The binder covers a mixed surface on a TnsA endonuclease N-terminal domain-containing protein from Arcobacteraceae. Strands on one side of the site adjoin helices and a loop, where aromatic and aliphatic side chains lie among polar and charged ones. The binder, a 63-residue miniprotein, starts with two helices laid across this surface.

Target sequence: MYDDAITFGQRQIKKNYRSVTGHFPSVKNNKSIGFESLLEKTLFLSLEFDNSVETYQEQPRIMIIKNGKTQKYDVDCFVKRYKKSNLKDALIEVKYLSEFEKNKDIYEKKFNAAKIRSDEIGVDFKFLTELNFNDIYISNIDFLYRFILHLSEDKYDDIILDVLKDKKISALELANLIMKSQSEYQRVSNNIWKLVARNILKTDLENEKVTMKSIVEINNGSN

Starting binder sequence: MYDPDFDDVLWEDFKKNYRRLVDEYKRTGNEAILKRINILLYLAKAYLPKKYKRKESELYKEL

Computed backbone of the complex, before any changes:
């Protein structure tokens, strides 16, 4: 357990406050999470779609040694992974590359100290910039996330899975096979995207924009 | 936007989902359901088009 080494302040004064830019609705954590930058939001969104991630929490605090002195460091995110993933839990810092390079020596010393401390704790320390995120992938999962809680009596789930059995077809062809009239098109299409967002169906998220022309198939992977 | 009909169906689904969760909360008193309602409201705030944001605030009155 990391409980003593990684803390989450209940009454911390946020260090070097920027106002919270917005709130991210985390399904994995079942709570709203504040972000200070769009890059933090991008990170949180990516974690919702990372099948190795069980939960994550903003603003973990660790104690580092910098210039011979113990000091507090509030990292952007702590990531708890599923045991079956065989991946370590992680502390993740995100920063725009231009901001990092502007104060490179200061950040490198802090991140080196954080990596040393993280190794002692038994977790990974990761520093990411906007260059570590595939823009196509982020745009696609941002589109998909709007469907993640599309619930209710969804009669199309079983029909979609039955039609797609051992097939790869476009989302448009799939919708056409299922809908009884054009009035059902949007409802069927939203249900297809729900199943993609929940990793029940898969499609290429990395190389091109998701559209109704995208090829979908049942995700038979061991996620 | 790229297809306003998608957004209309999402809004109707949001309302149905919201009312189902509220009914379940009233029936069970389960605070985990209240958290799900709150997440649903934040998803709506983040992802619904501006034309539905005033309507979303009217739904808060039903709680």
């Amino acid at each position: 357990m990391y409980d003593d080494a990684i803390t989450f302040g209940q009454r911390q004064i946020k260090k070097n406050y920027r106002s919270v830019t917005g709130h991210f609705p985390s399904v994995k954590n079942n709570k709203s999470i504040g972000f200070e930058s769009l890059l933090e939001k991008t990170l949180f969104l990516s974690l919702e779609f990372d099948n190795s991630v069980e939960t994550y929490q903003e603003q973990p605090r660790i104690m580092i040694i910098k210039n011979g002195k113990t000091q507090k460091y509030d990292v952007d995110c702590f990531v708890k992974r599923y045991k079956k993933s065989n991946l370590k839990d992680a502390l993740i810092e995100v920063k725009y590359l231009s901001e990092f390079e502007k104060n490179k020596d200061i950040y490198e010393k802090k991140f080196n100290a954080a990596k040393i401390r993280s190794d002692e704790i038994g977790v990974d320390f990761k520093f990411l910039t906007e260059l570590n995120f595939n823009d196509i992938y982020i745009s696609n999962i941002d589109f998909l996330y709007r469907f993640i809680l599309h619930l209710s009596e969804d009669k199309y789930d079983d029909i979609i899975l039955d039609v797609l059995k051992d097939k790869k077809i476009s989302a448009l062809e799939l919708a056409n096979l299922i809908m009884k009239s054009q009035s059902e098109y949007q409802r069927v299409s939203n249900n297809i995207w729900k199943l993609v967002a929940r990793n029940i169906l898969k499609t290429d998220l990395e190389n091109e924009k998701v559209t109704m022309k995208s090829i979908v198939e049942i995700n038979n992977g061991s996620n | 936007m790229y297809d306003p009909d998608f957004d209309d169906v999402l809004w109707e689904d949001f309302k149905k989902n919201y009312r189902r969760l509220v009914d379940e909360y009233k029936r069970t008193g389960n605070e985990a359901i209240l958290k799900r309602i709150n997440i649903l409201l934040y998803l709506a705030k983040a992802y619904l088009p501006k034309k539905y944001k005033r309507k979303e605030s009217e739904l808060y009155k039903e709680l």

All structures and effects on binding described here are computed, not measured, and reflect how a structure prediction model judges the interface. Each round alters the baseline, meaning the best design so far, and is compared with it. Numbered positions always refer to the binder.

## Round 1: position 5

Replacing D with L at position 5 makes the modelled interaction stronger, and the variant becomes the baseline. Both side chains, in the loop before the first helix, only graze target Q186, so their own contacts do not explain the gain. The neighboring binder F6 now rests against target Y185, suggesting that removing the charge helps the loop settle.

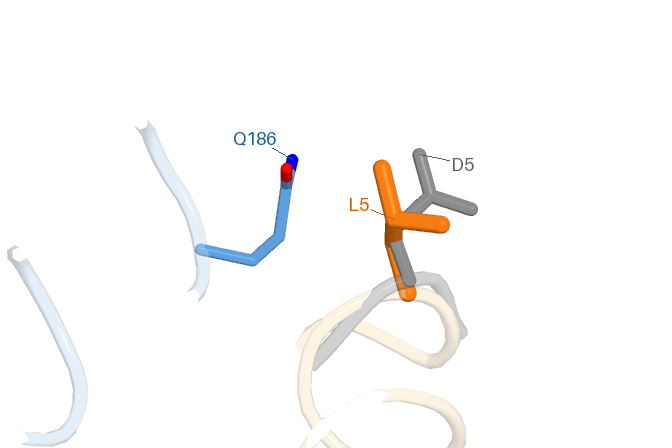
D to L at position 5 beside target Q186, with the old side chain gray, the new one orange and target residues blue. These views use one predicted model apiece and draw its polar contacts as dashes; some don't hold up in repeat predictions, and the text doesn't count them.

## Round 2: position 46

A to W at position 46 gives a poorer predicted binder and is dropped. The alanine, in the second helix, has no lasting target contact. Tryptophan hydrogen-bonds to the backbone of target H23 and meets target P25, F35 and K41, but binder K16 ends up near the like-charged target R187. Accommodating the large ring may cost more than its contacts return.

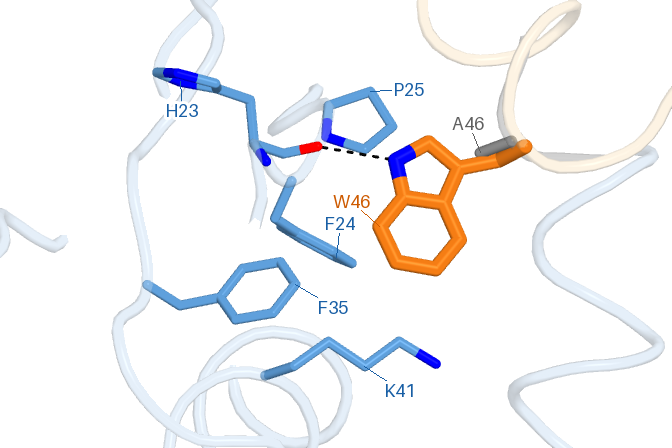
A to W at position 46, with target H23, P25, F35 and K41.

## Round 3: position 17

N to R at position 17 is strongly disfavored by the calculation, so N stays. From the first helix, the asparagine hydrogen-bonds to the backbone of target L149 and lies against target L151. The variant cannot be placed reliably. A short amide probably suits this close approach to the backbone better than a long, charged side chain.

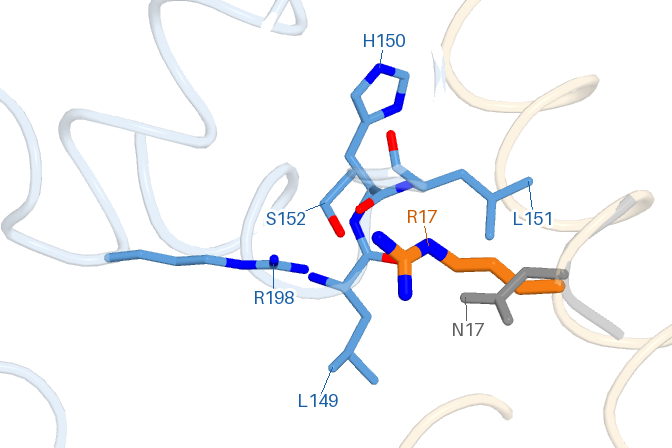
N to R at position 17, overlaid on the baseline pose near target L149, H150 and L151.

## Round 4: position 9

With V to N at position 9, the modelled interaction gets much weaker, and the baseline stands. This first-helix valine sits against target Q186 and R187, and no dependable binding geometry emerges with asparagine. Although both target residues have polar tips, their hydrocarbon stems may prefer a nonpolar neighbor.

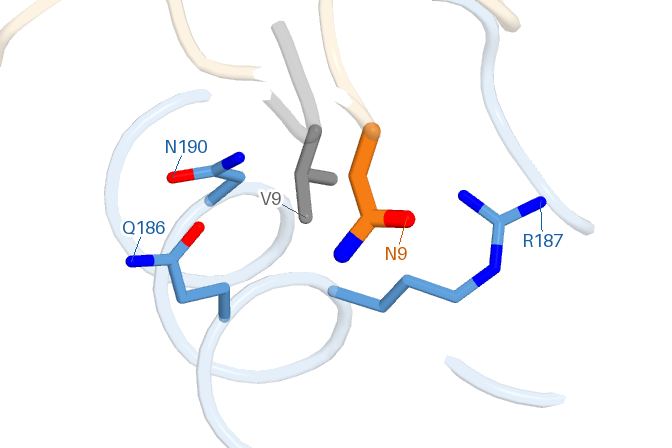
V to N at position 9, with target Q186, R187 and N190.

## Round 5: positions 36 and 43

R to K at position 36, together with L to V at position 43, is predicted to be highly damaging, and neither is kept. In the baseline's second helix, R36 touches target L149, while L43 sits among target P25, Y145 and L149. The variant's placement is uncertain. Valine may fall short of this hydrophobic patch and is less suited to helices, but the lysine could also contribute.

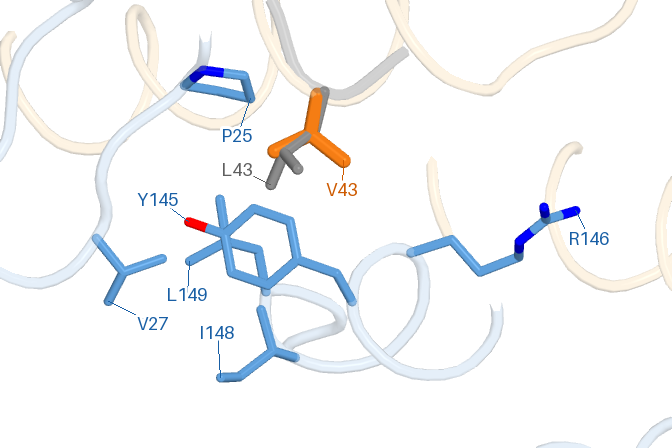
L to V at position 43, with target P25, Y145, I148 and L149.

## Round 6: position 47

Y to I at position 47 yields a far poorer predicted binder, so Y remains. This second-helix tyrosine lies against target D142, Y145 and R146 and hydrogen-bonds to that aspartate. Isoleucine offers neither a flat ring nor a hydroxyl, which plausibly explains why the model finds no convincing arrangement.

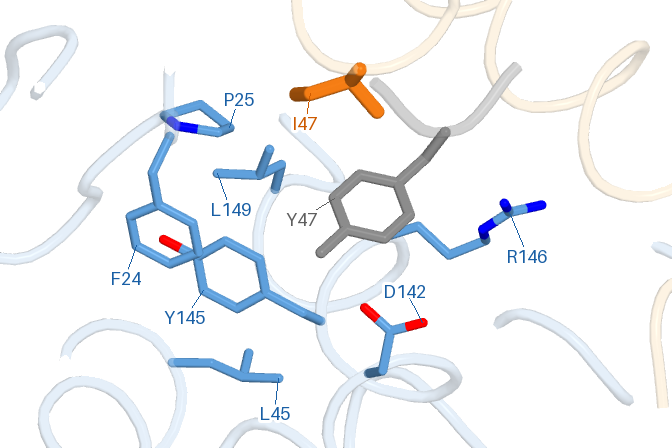
Y to I at position 47, with target D142, Y145 and R146.

## Round 7: positions 5 and 39

Combining L to N at position 5 with I to Y at position 39 makes the modelled interaction much weaker, and both are discarded. Binder L5 only brushes target Q186, whereas I39, in the second helix, rests on target N30 and K31. The variant has no trustworthy pose. Tyrosine may crowd the target's strand, or asparagine may undo the earlier gain in the loop.

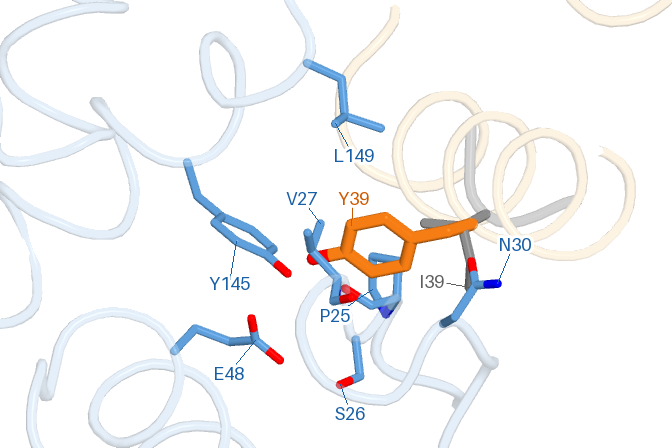
I to Y at position 39, superimposed on the baseline pose near target P25, V27, N30 and L149.

## Round 8: positions 13 and 43

D to K at position 13 plus L to A at position 43 is heavily disfavored by the calculation, leaving the baseline unchanged. Binder D13, in the first helix, touches target H150 and L151, hydrogen-bonding to the histidine and to the leucine's backbone. Lysine reverses its charge, while alanine removes most of the side chain facing target P25, Y145 and L149. Either could explain why the variant is not docked with any certainty.

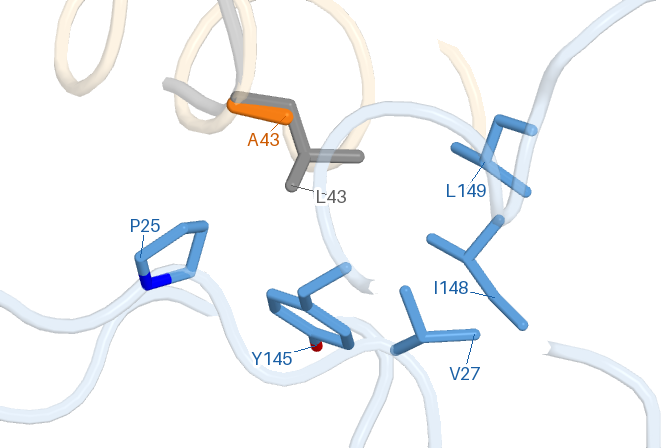
L to A at position 43, overlaid on the baseline pose with target P25, Y145 and L149.

## Round 9: positions 9 and 35

V to S at position 9 and K to S at position 35 together produce a much poorer predicted binder, which is set aside. Its binding geometry is unresolved. Binder K35, in the second helix, only skims target N30, so losing valine's nonpolar contact with target Q186 and R187 seems the likelier cause. That agrees with round 4, although neither serine is tested alone.

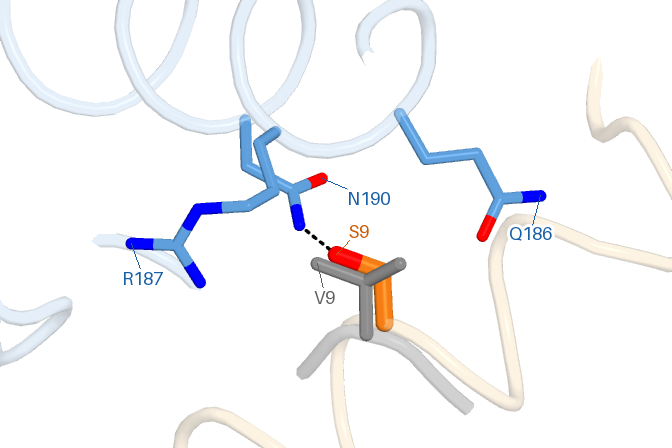
V to S at position 9, with target Q186, R187 and N190.

## Round 10: position 47

Y to W at position 47 is predicted to be severely damaging and is not adopted. The model cannot settle on a reliable complex, so an aromatic ring alone appears insufficient. With isoleucine also disfavored, the site at target D142, Y145 and R146 seems to need tyrosine's shape, its hydroxyl, or both.

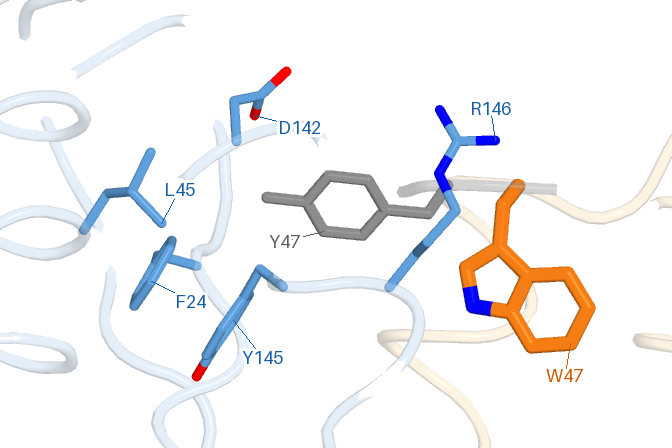
Y to W at position 47, with target F24, L45, D142, Y145 and R146.

## Round 11: position 43

After L to M at position 43, the modelled interaction gets weaker, and L is retained. Methionine reaches the same target residues, P25, Y145 and L149. Elsewhere, binder R20 gains contact with target L151, while binder F6 loses target Y185. The local contacts do not explain the decline, though branched leucine may fill the patch more snugly than flexible methionine.

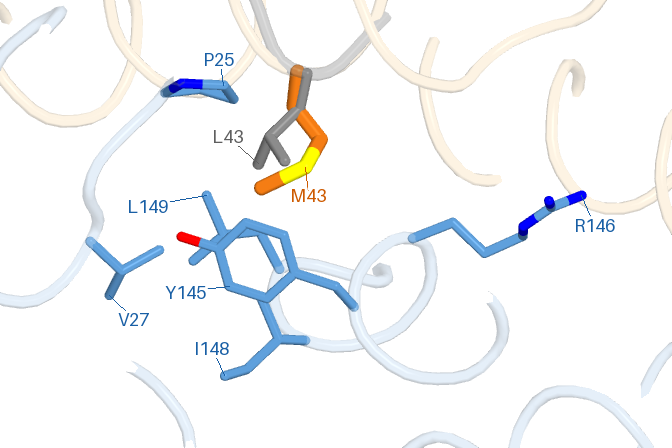
L to M at position 43, with target P25, Y145 and L149.

## Round 12: positions 4 and 32

P to Y at position 4 with A to E at position 32 is predicted to be advantageous, and both enter the baseline. The proline, in the binder's opening loop, makes no consistent target contact. Tyrosine nestles among target F143, W193, V210, T211 and M212 and hydrogen-bonds to the V210 backbone, matching a largely hydrophobic site that has an available polar group.

In the second helix, glutamate hydrogen-bonds to target N30, which alanine hardly reaches. Binder L5 also gains contact with target R146, while binder K16 leaves target L151. The tyrosine makes the more extensive new contacts, but the benefit belongs to the pair.

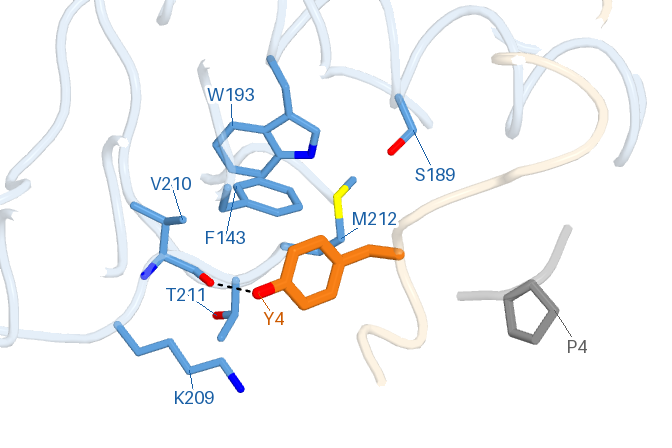
P to Y at position 4, with the old binder overlaid on the new pose near target F143, W193, V210 and M212.

## Round 13: positions 39 and 48

I to V at position 39 and L to F at position 48 give a better predicted binder, and both are carried forward. The smaller valine keeps isoleucine's contacts with target P25, N30 and K31. Position 48, in the loop after the second helix, has no persistent target contact with either side chain. Binder Y47 gains a hydrogen bond to the backbone of target D142, so one or both replacements may act indirectly by adjusting how the helix sits.

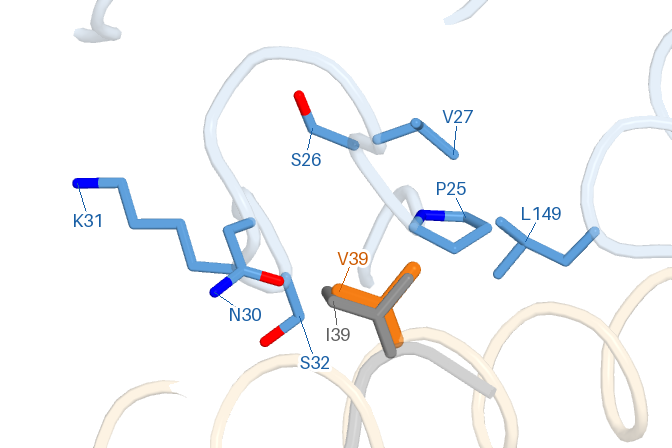
I to V at position 39, with target P25, N30 and K31.

## Round 14: position 13

D to H at position 13 greatly weakens the modelled interaction, so D stays. No credible placement is found for the variant. As may also apply to lysine in round 8, histidine probably cannot reproduce the compact carboxylate's hydrogen bonds to target H150 and the backbone of target L151.

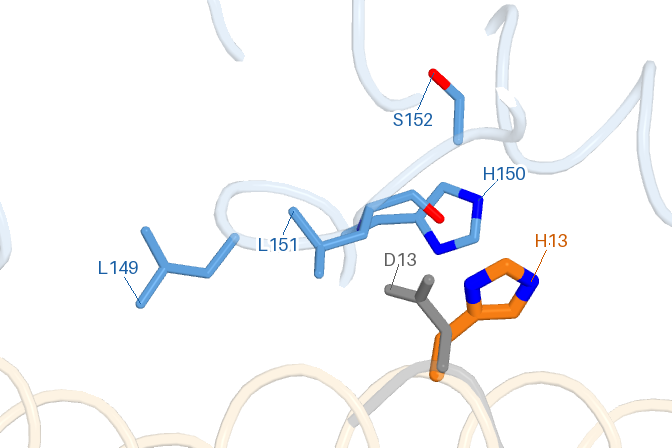
D to H at position 13, superimposed on the baseline pose near target H150 and L151.

## Round 15: positions 4 and 39

Y to R at position 4, paired with V to L at position 39, is disfavored by the calculation, and the baseline holds. Arginine keeps contact with target F143 and M212 and the hydrogen bond to the V210 backbone, and its own backbone bonds to target W193. However, it loses tyrosine's close fit against target W193, V210 and T211 and brings positive charge beside target K209.

Leucine keeps target P25 but trades target N30 and K31 for S26, V27 and L149. Binder Y2 loses target F143 and K209, and the backbone of binder E32 no longer bonds to target N30. Charge repulsion, a shifted helix or both could be responsible.

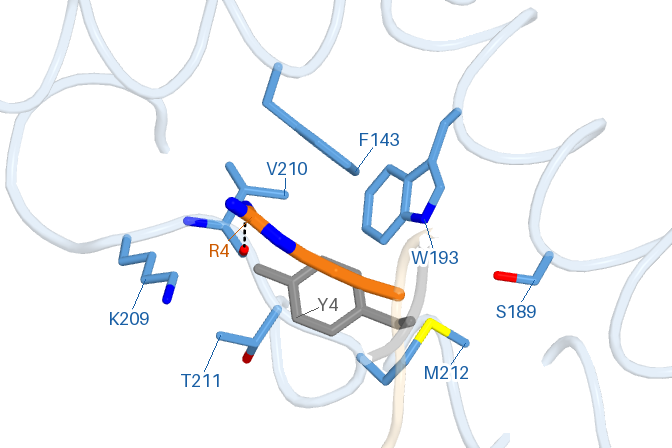
Y to R at position 4, with target F143, W193, K209, V210 and M212.

## The resulting design

The best design is that of round 13, a far better predicted binder than the start. It carries P to Y at position 4, D to L at position 5, A to E at position 32, I to V at position 39 and L to F at position 48.

Final binder sequence: MYDYLFDDVLWEDFKKNYRRLVDEYKRTGNEEILKRINVLLYLAKAYFPKKYKRKESELYKEL

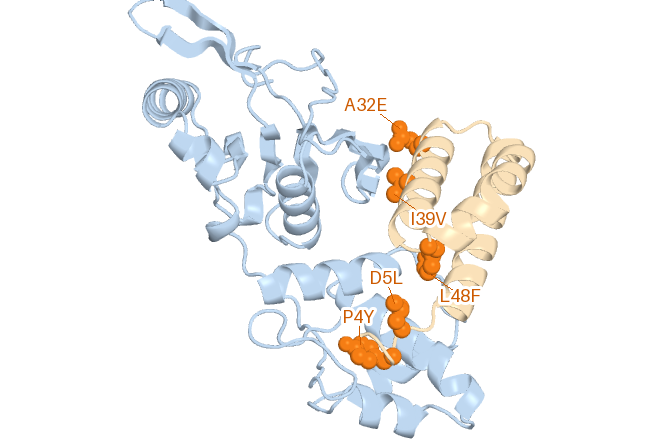
The whole final complex, with the target pale blue, the binder pale orange and side chains that differ from the start as orange spheres.

## What the predictions favor

In the opening loop, the predictions favor aromatic and nonpolar side chains: binder Y4 against target F143, W193 and M212, L5 against target F143, R146 and F147, and F6 against target Y185. Along the first helix, they favor nonpolar V9 beside target Q186 and R187, followed by short hydrogen-bonding residues, D13 and N17, facing the target loop from L149 to L151.

On the second helix, they favor L43 in the patch around target P25, Y145 and L149, and Y47 at target D142. Compact V39 and hydrogen-bonding E32 near target N30 are also favored, although they, like Y4 and F48, are supported only as parts of paired replacements.

The calculations argue against polar residues at position 9, larger or basic ones at 13 and 17, tryptophan at 46, and even conservative exchanges of L43 or Y47. More tentatively, they also disfavor positive charge at position 4 and leucine or tyrosine at position 39.